Mutations in a nanobody directed at a Crb2 Tudor domain-containing protein

The target is a Planctomycetia protein annotated as a DNA repair protein Crb2 Tudor domain-containing protein, and the sequence used may represent just one domain. The binder is a 124-residue nanobody. All structures and outcomes here are computed predictions, and none has been measured.

Target sequence: MLRFLMLSMALLTTTSSMAADFEVGDSVLALWAPDNAFFVGTIVERSTTGYSIVFEDGDTATVAAAQVRKNDIKVDSKVMARWKDGSFYPGTVAKVVGRALYIHYDDGDKGWAPWSWIAVK

Starting nanobody sequence: QVQLVESGGGLVQAGDSLTLSCAASGRIDSTYAFGWFRQHPGKEREFVASIRWSSGYTYYADSVKGRFTISRDDVKNMVYLQMNSLKPEDTAVYYCAAGRSRLALLVPENYDYWGQGTQVTVSS

Here is the predicted structure of the unmutated complex.
Amino acid sequence: MLRFLMLSMALLTTTSSMAADFEVGDSVLALWAPDNAFFVGTIVERSTTGYSIVFEDGDTATVAAAQVRKNDIKVDSKVMARWKDGSFYPGTVAKVVGRALYIHYDDGDKGWAPWSWIAVK
Amino acid sequence: QVQLVESGGGLVQAGDSLTLSCAASGRIDSTYAFGWFRQHPGKEREFVASIRWSSGYTYYADSVKGRFTISRDDVKNMVYLQMNSLKPEDTAVYYCAAGRSRLALLVPENYDYWGQGTQVTVSS
């Protein structure tokens, strides 16, 4: 009696809770630890310790599975978006058109940004 | 730790070109951005340019865009600032800086390491 309950519950709980299943080629948000912020990238390799990421700006990192999440950025998403001065400012996504996003910045500025200009806190 | 040493400053005439160098030593890795800041007499330091060490992605202040070029040599661990078409308004102490933030390139507080500075003086 006790062996059957313990075996079935432990296996199901462990497997279902351990990882978001991302594949090579997936567009994701990956943690950049120095900023404590997620940037858009592509998974280029899986390993036992996590994922290798190429970010949209060409930087790379290896991150743990818990530091990767689905790229769910869409219209009305709150983001940090790079302005033409090179720094990131808070804003809201107003449009998504393929490889570009139209951003309404909190200070009233507006502009198009590529995915490399997007981060999420 | 990272140590930064600037060189190449000097006195030049308006319209001249000058190249600043920043020798970086210590534990440098792909997570750094390197920047140039400048300080006019009596003013706070202001952003000039930055480069991501790994990707080589660059950013420029509007006041220098088109005239200044930041670059790096990852074999020699050097960061350069090529300054063309210099103006008297470019007169300042120029500082090399290094930090890991991707979000705030313009803010001196996000750079952890600084050089001693090199004077650039542009006479009219």

The site on the target combines aromatic residues (Trp32, Phe39, Phe88) with acidic ones (Asp35, Asp57, Asp59, Asp85), along with Pro34, Arg82, Gly86 and Ser87. The starting nanobody meets it through Thr31 in CDR1, several CDR2 residues, and CDR3 between Arg100 and Leu106. Residues are numbered sequentially along each chain, without an antibody numbering scheme. Every mutation is in the nanobody, and each mutant is compared with the parent sequence, the best design up to that point.

S101H ranks lower than the parent sequence. Ser101 in CDR3 hydrogen-bonds to the target's Asp35. Histidine can also donate a hydrogen bond, but the mutant has no reliably predicted binding mode, so what the larger ring does here is unclear.

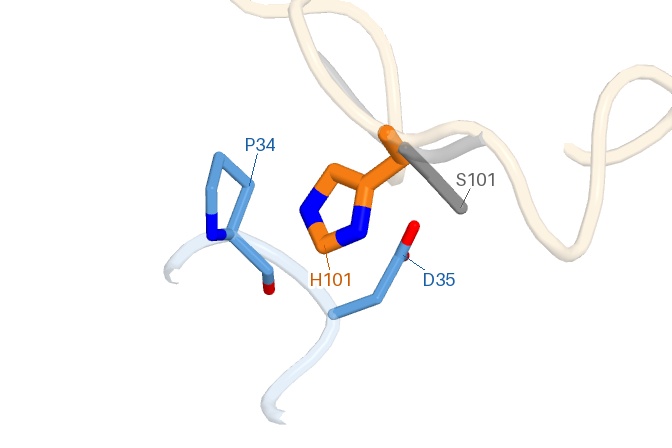
S101H beside the target's Pro34 and Asp35, with the old side chain in gray, the new one in orange and target residues in blue. Dashes in these pictures mark polar contacts in a single prediction; the discussion ignores those that don't recur across predictions.

T31K/Y59W/S101L gives a large predicted loss. In the parent, Thr31 rests against the target's Trp32, and Tyr59 in CDR2 lies against the target's Arg82 and Gly86, hydrogen-bonding to the arginine. The mutations remove the hydroxyls of both Tyr59 and Ser101, which may matter, but the mutant's placement is uncertain and the three effects cannot be separated.

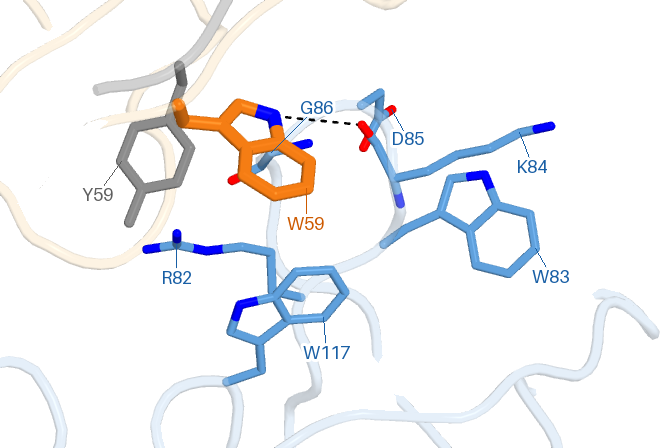
Y59W with target residues Arg82 to Gly86 and Trp117.

R52Y/R102Q/L105Y is predicted to destabilize the complex severely. Arg52 in CDR2 forms a salt bridge with the target's Asp59, while Arg102 in CDR3 pairs with both Asp57 and Asp59 and lies against Trp32 and Phe39. The nanobody's Leu105 touches the target's Gly86. Removing positive charge opposite an acidic patch is a plausible cause, though no dependable structure confirms it.

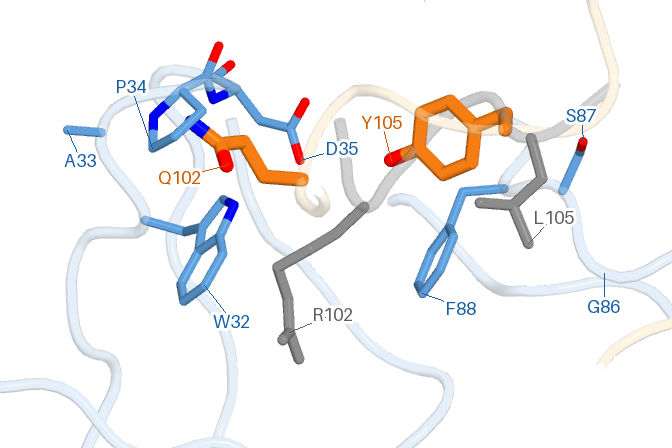
R102Q and L105Y, superimposed on the parent's pose, with target residues Trp32 to Asp35 and Gly86 to Phe88.

With S55N/A104L/L105K, the modelled interaction gets weaker. Ser55 in CDR2 hydrogen-bonds to the target's Asp59, Ala104 grazes its Ser87, and the Leu105 backbone bonds to that same serine. The new side chains may be awkward fits, but the model cannot place this mutant with confidence.

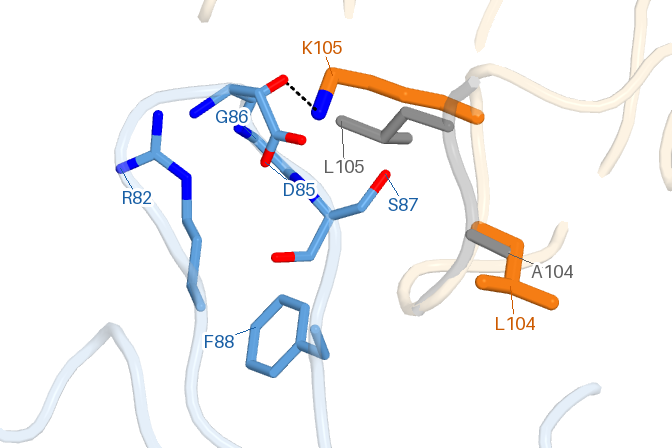
A104L and L105K near the target's Arg82 and Asp85 to Phe88.

R102L on its own ranks far lower, with no settled binding mode. Leucine could in principle contact the target's Trp32 and Phe39, but it cannot form salt bridges with Asp57 and Asp59. Aromatic rings beside carboxylates typically suit a long, positively charged side chain, and the result suggests that hydrophobic contact is not enough here.

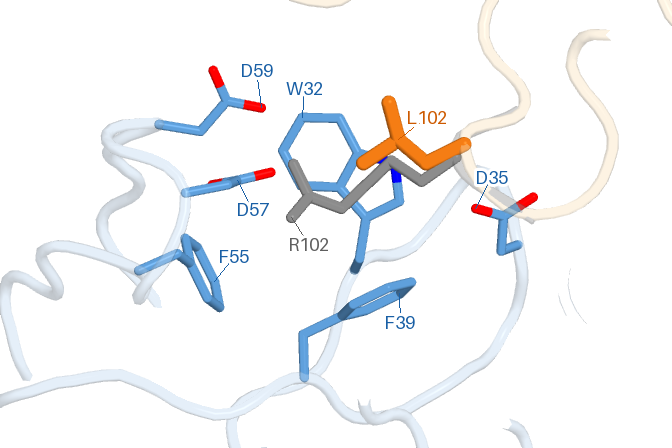
R102L among the target's Trp32, Asp35, Phe39, Phe55, Asp57 and Asp59.

A large predicted loss also follows Y59F/S101I/R102S, whose orientation on the target is unresolved. Phe59 and Ile101 lack the hydroxyls available to bond with the target's Arg82 and Asp35, and Ser102 is short and neutral. Given R102L, the change at 102 could be sufficient, although this mutant does not isolate it.

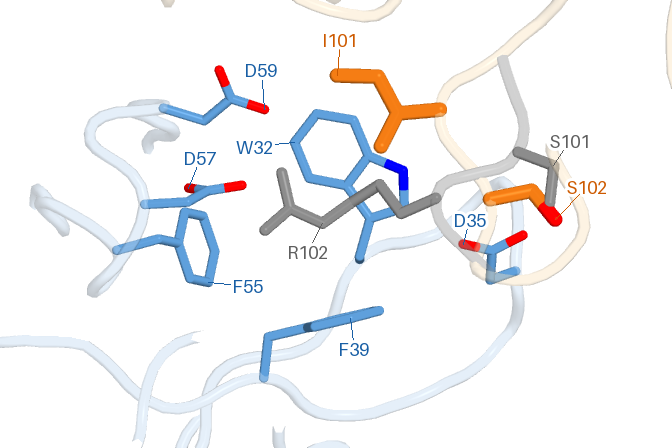
R102S and S101I, overlaid on the parent's pose, with the target's Trp32, Asp35, Phe39, Asp57 and Asp59.

T31L/R52G ranks about level with the parent sequence and is not adopted. The contact from position 31 to the target's Trp32 disappears, as does the salt bridge from position 52 to Asp59, and neither new residue touches the target consistently. Both contacts therefore appear dispensable, at least when changed together.

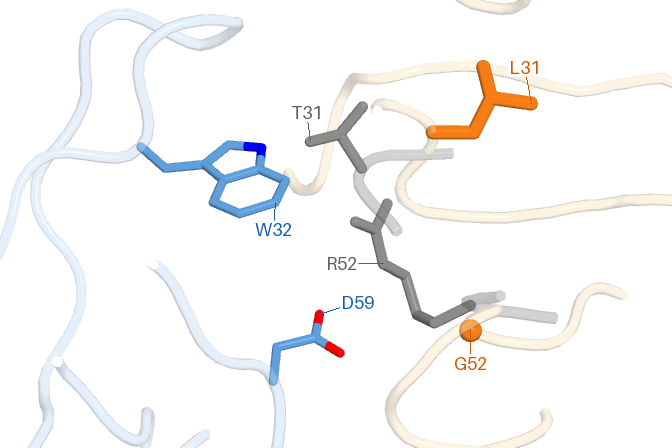
T31L and R52G with the target's Trp32 and Asp59.

R52K is predicted to destabilize the complex. Lysine retains the charge that pairs Arg52 with the target's Asp59, yet the mutant cannot be positioned reliably. Since glycine was tolerated here alongside T31L, a lost salt bridge is an unconvincing explanation, and the contacts offer no other.

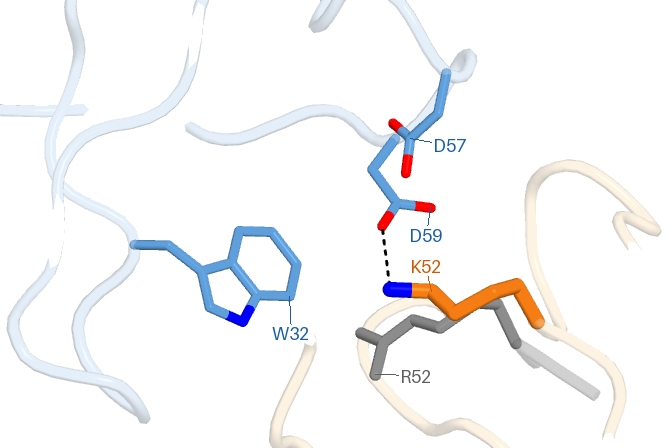
R52K near the target's Trp32, Asp57 and Asp59.

For R100F/S101T/L106A, the result is a predicted loss and an uncertain pose. In the parent, Arg100 lies against the target's Pro34 and bonds through its backbone to Trp32, while Leu106 contacts Asp85. Thr101 keeps a hydroxyl but adds a branch beside the target's Asp35. Any of these CDR3 changes could be responsible.

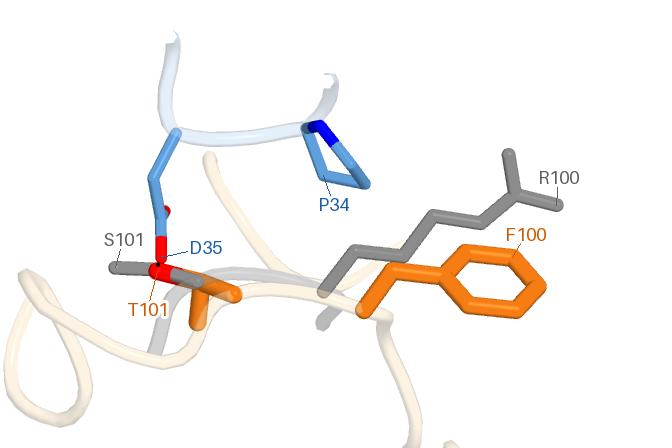
R100F and S101T beside the target's Pro34 and Asp35.

The modelled interaction gets much weaker with S101N. Asparagine could replace serine as a donor to the target's Asp35, but no trustworthy complex emerges. Hydrogen-bonding capacity alone seems insufficient at this position, where geometry may also count.

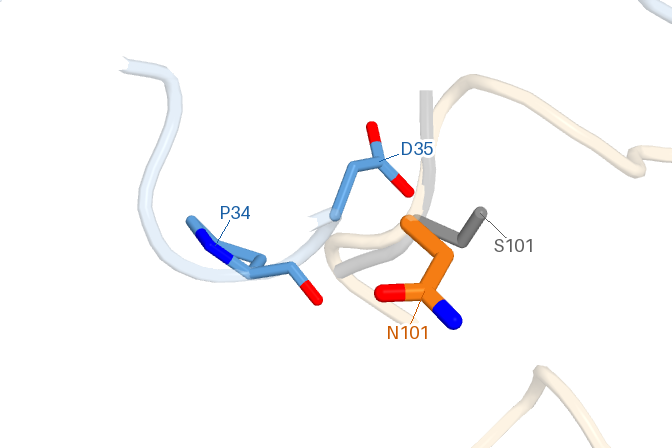
S101N with the target's Pro34 and Asp35.

S55W/R102S ranks far below the parent sequence. A bulky indole replaces the small serine that bonds to the target's Asp59, and position 102 again loses its reach and charge. The structure is too uncertain to interpret, but the outcome agrees with the other neutral substitutions at 102.

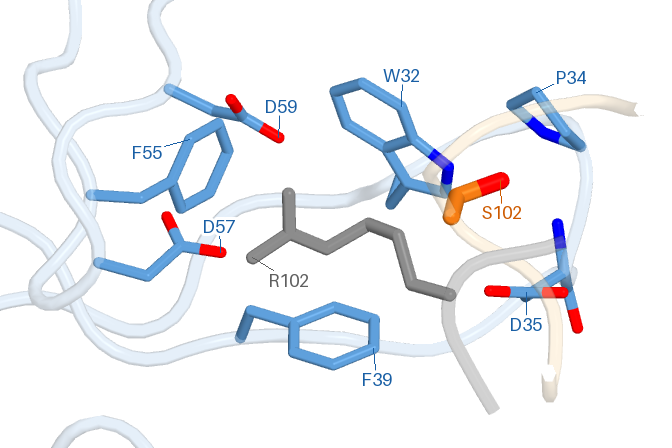
R102S, placed on the parent's pose, with the target's Trp32, Asp35, Phe39, Asp57 and Asp59.

W53V/S101N produces a large predicted loss, again without a clear binding mode. Trp53 in CDR2 has no persistent contact with the target. S101N alone already ranks far lower, so the result says little about valine beyond its failure to compensate.

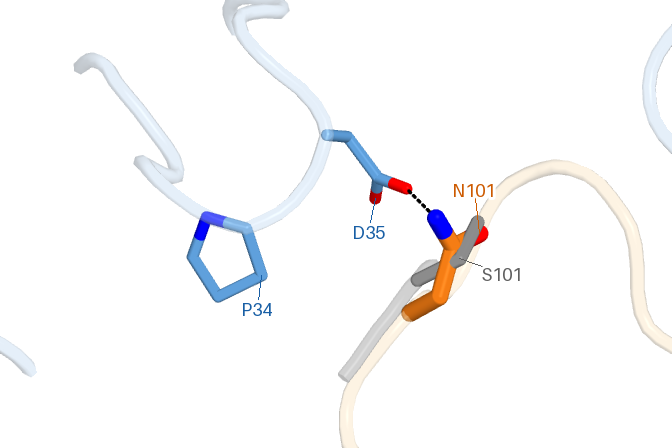
S101N, from the W53V/S101N mutant, next to the target's Pro34 and Asp35.

Y57L ranks higher and becomes the parent sequence. The nanobody's Tyr57 in CDR2 lies against the target's Asp57, and leucine maintains that contact. The aromatic ring and hydroxyl are apparently unnecessary. A smaller side chain may fit more easily, but the contacts do not explain the predicted gain.

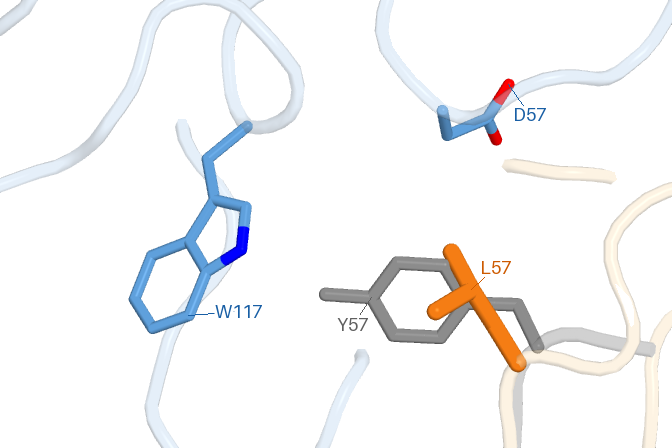
Y57L with the target's Asp57 and Trp117.

Y59Q, added to this new parent, weakens the modelled interaction. Glutamine still touches the target's Gly86 but loses tyrosine's hydrogen bond and contact with Arg82. The nanobody's Leu57 and Leu105 also come away from the target's Asp57 and Gly86, respectively. In this setting, tyrosine probably helps seat this side of the interface.

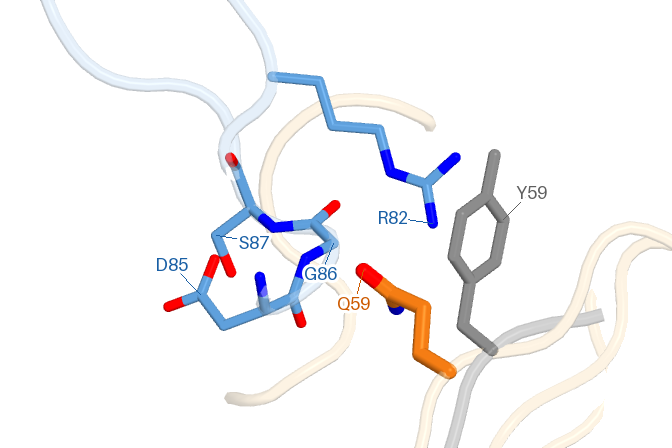
Y59Q near the target's Arg82, Asp85, Gly86 and Ser87.

S55D/R102G is predicted to destabilize the complex greatly. Ser55, which touches the target's Gly58, becomes a carboxylate near an already acidic patch, and glycine removes the side chain that bridged to Asp57 and Asp59. Both changes look electrostatically unfavorable, though the mutant's pose remains undetermined.

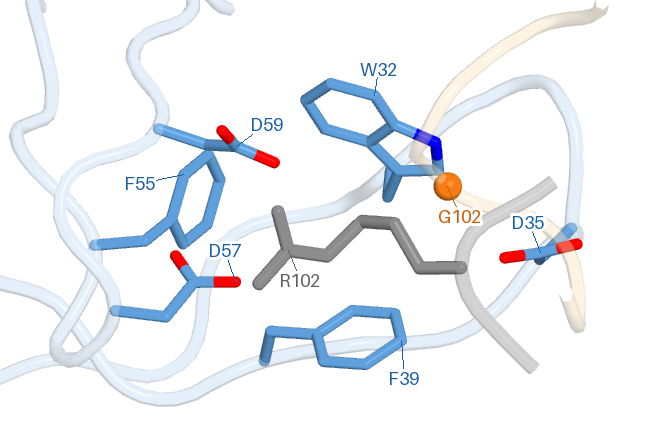
R102G, superimposed on the parent's pose, with the target's Trp32, Asp35, Phe39, Asp57 and Asp59.

G99S/R102K/A104S gives a predicted gain, and all three mutations are carried forward. Lys102 reproduces arginine's contacts, including those with the target's Trp32 and Phe39 and the salt bridges to Asp57 and Asp59. Ser104 turns a marginal contact with the target's Ser87 into a hydrogen bond, while Ser99, like the glycine it replaces, makes no lasting contact. In CDR2, Tyr59 now reaches the target's Asp85, whereas Arg52, Ser55 and Leu57 lose their contacts. No single mutation can be credited, but lysine appears to supply what position 102 needs.

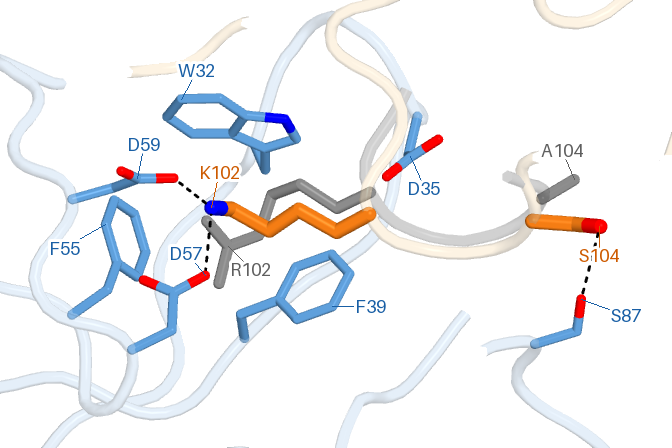
R102K and A104S with the target's Trp32, Asp35, Phe39, Asp57, Asp59 and Ser87.

Y59Q/S101H is predicted to stabilize the complex and becomes the parent sequence. Gln59 keeps tyrosine's contacts with the target's Asp85 and Gly86 and adds hydrogen bonds to the Asp85 backbone and to Ser87, although the nanobody's Ser104 loses its bond to that serine. His101 preserves the hydrogen bond to the target's Asp35, adds one to the Pro34 backbone, and rests against both residues. Each mutation ranked lower alone in an earlier parent. Their benefit thus seems to depend on the pairing, on the intervening mutations, or on both.

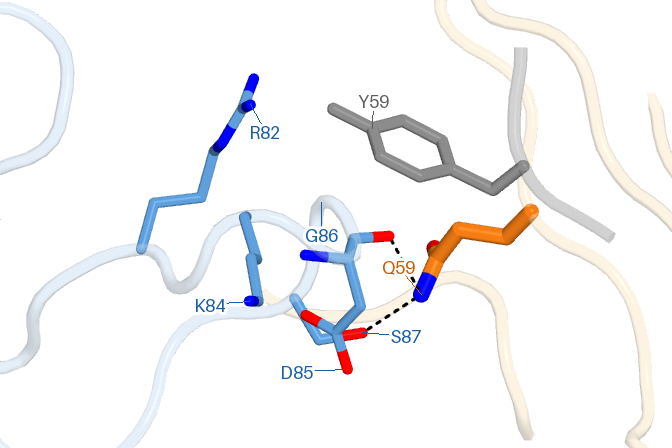
Y59Q, from the Y59Q/S101H mutant, with the target's Arg82 and Lys84 to Ser87.

S104W/L106T ranks far lower. Trp104 reaches the target's Lys121, and Thr106, like leucine, only brushes Ser87. New CDR2 contacts form with the target's Asp59 and Arg82, but His101 loses its hold on Pro34, and Leu103 loses its backbone-to-backbone hydrogen bond with the target's Phe88. The bulky tryptophan may displace CDR3, and the added contacts do not appear to compensate.

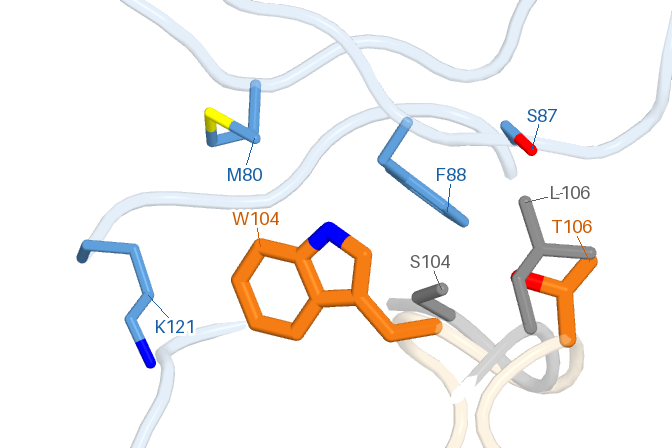
S104W and L106T near the target's Met80, Ser87, Phe88 and Lys121.

The best design overall carries Y57L/Y59Q/G99S/S101H/R102K/A104S. It ranks far higher than the starting nanobody, and its interface is predicted with confidence.

Final nanobody sequence: QVQLVESGGGLVQAGDSLTLSCAASGRIDSTYAFGWFRQHPGKEREFVASIRWSSGLTQYADSVKGRFTISRDDVKNMVYLQMNSLKPEDTAVYYCAASRHKLSLLVPENYDYWGQGTQVTVSS

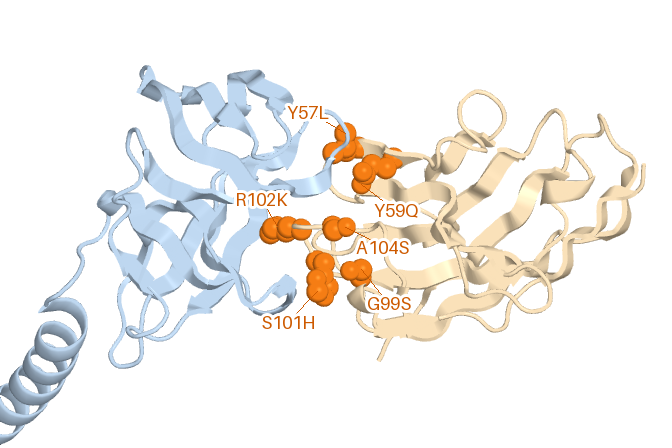
The final complex, with the target in pale blue, the nanobody in pale orange and side chains that differ from the start as orange spheres.

The predictions favor an interface carried by nanobody residues 100 to 103. Position 102 needs a long cation, lysine or arginine, that lies against the target's Trp32 and Phe39 and pairs with Asp57 and Asp59. Arg100 contacts the target's Pro34 and bonds through its backbone to Trp32. Leu103, which was never varied, provides hydrophobic contact with Phe39 and Phe88 and backbone hydrogen bonds to Asp35 and Phe88. At 101, the predictions favor a donor to the target's Asp35: serine initially, or histidine together with Gln59 in the final sequence, where the glutamine bonds to the target's Asp85 and Ser87. Leucine is preferred to tyrosine at 57, and Thr31 adds peripheral contact. The changes to avoid are a neutral residue at 102, asparagine at 101, lysine at 52 and, less certainly, bulky side chains at 104.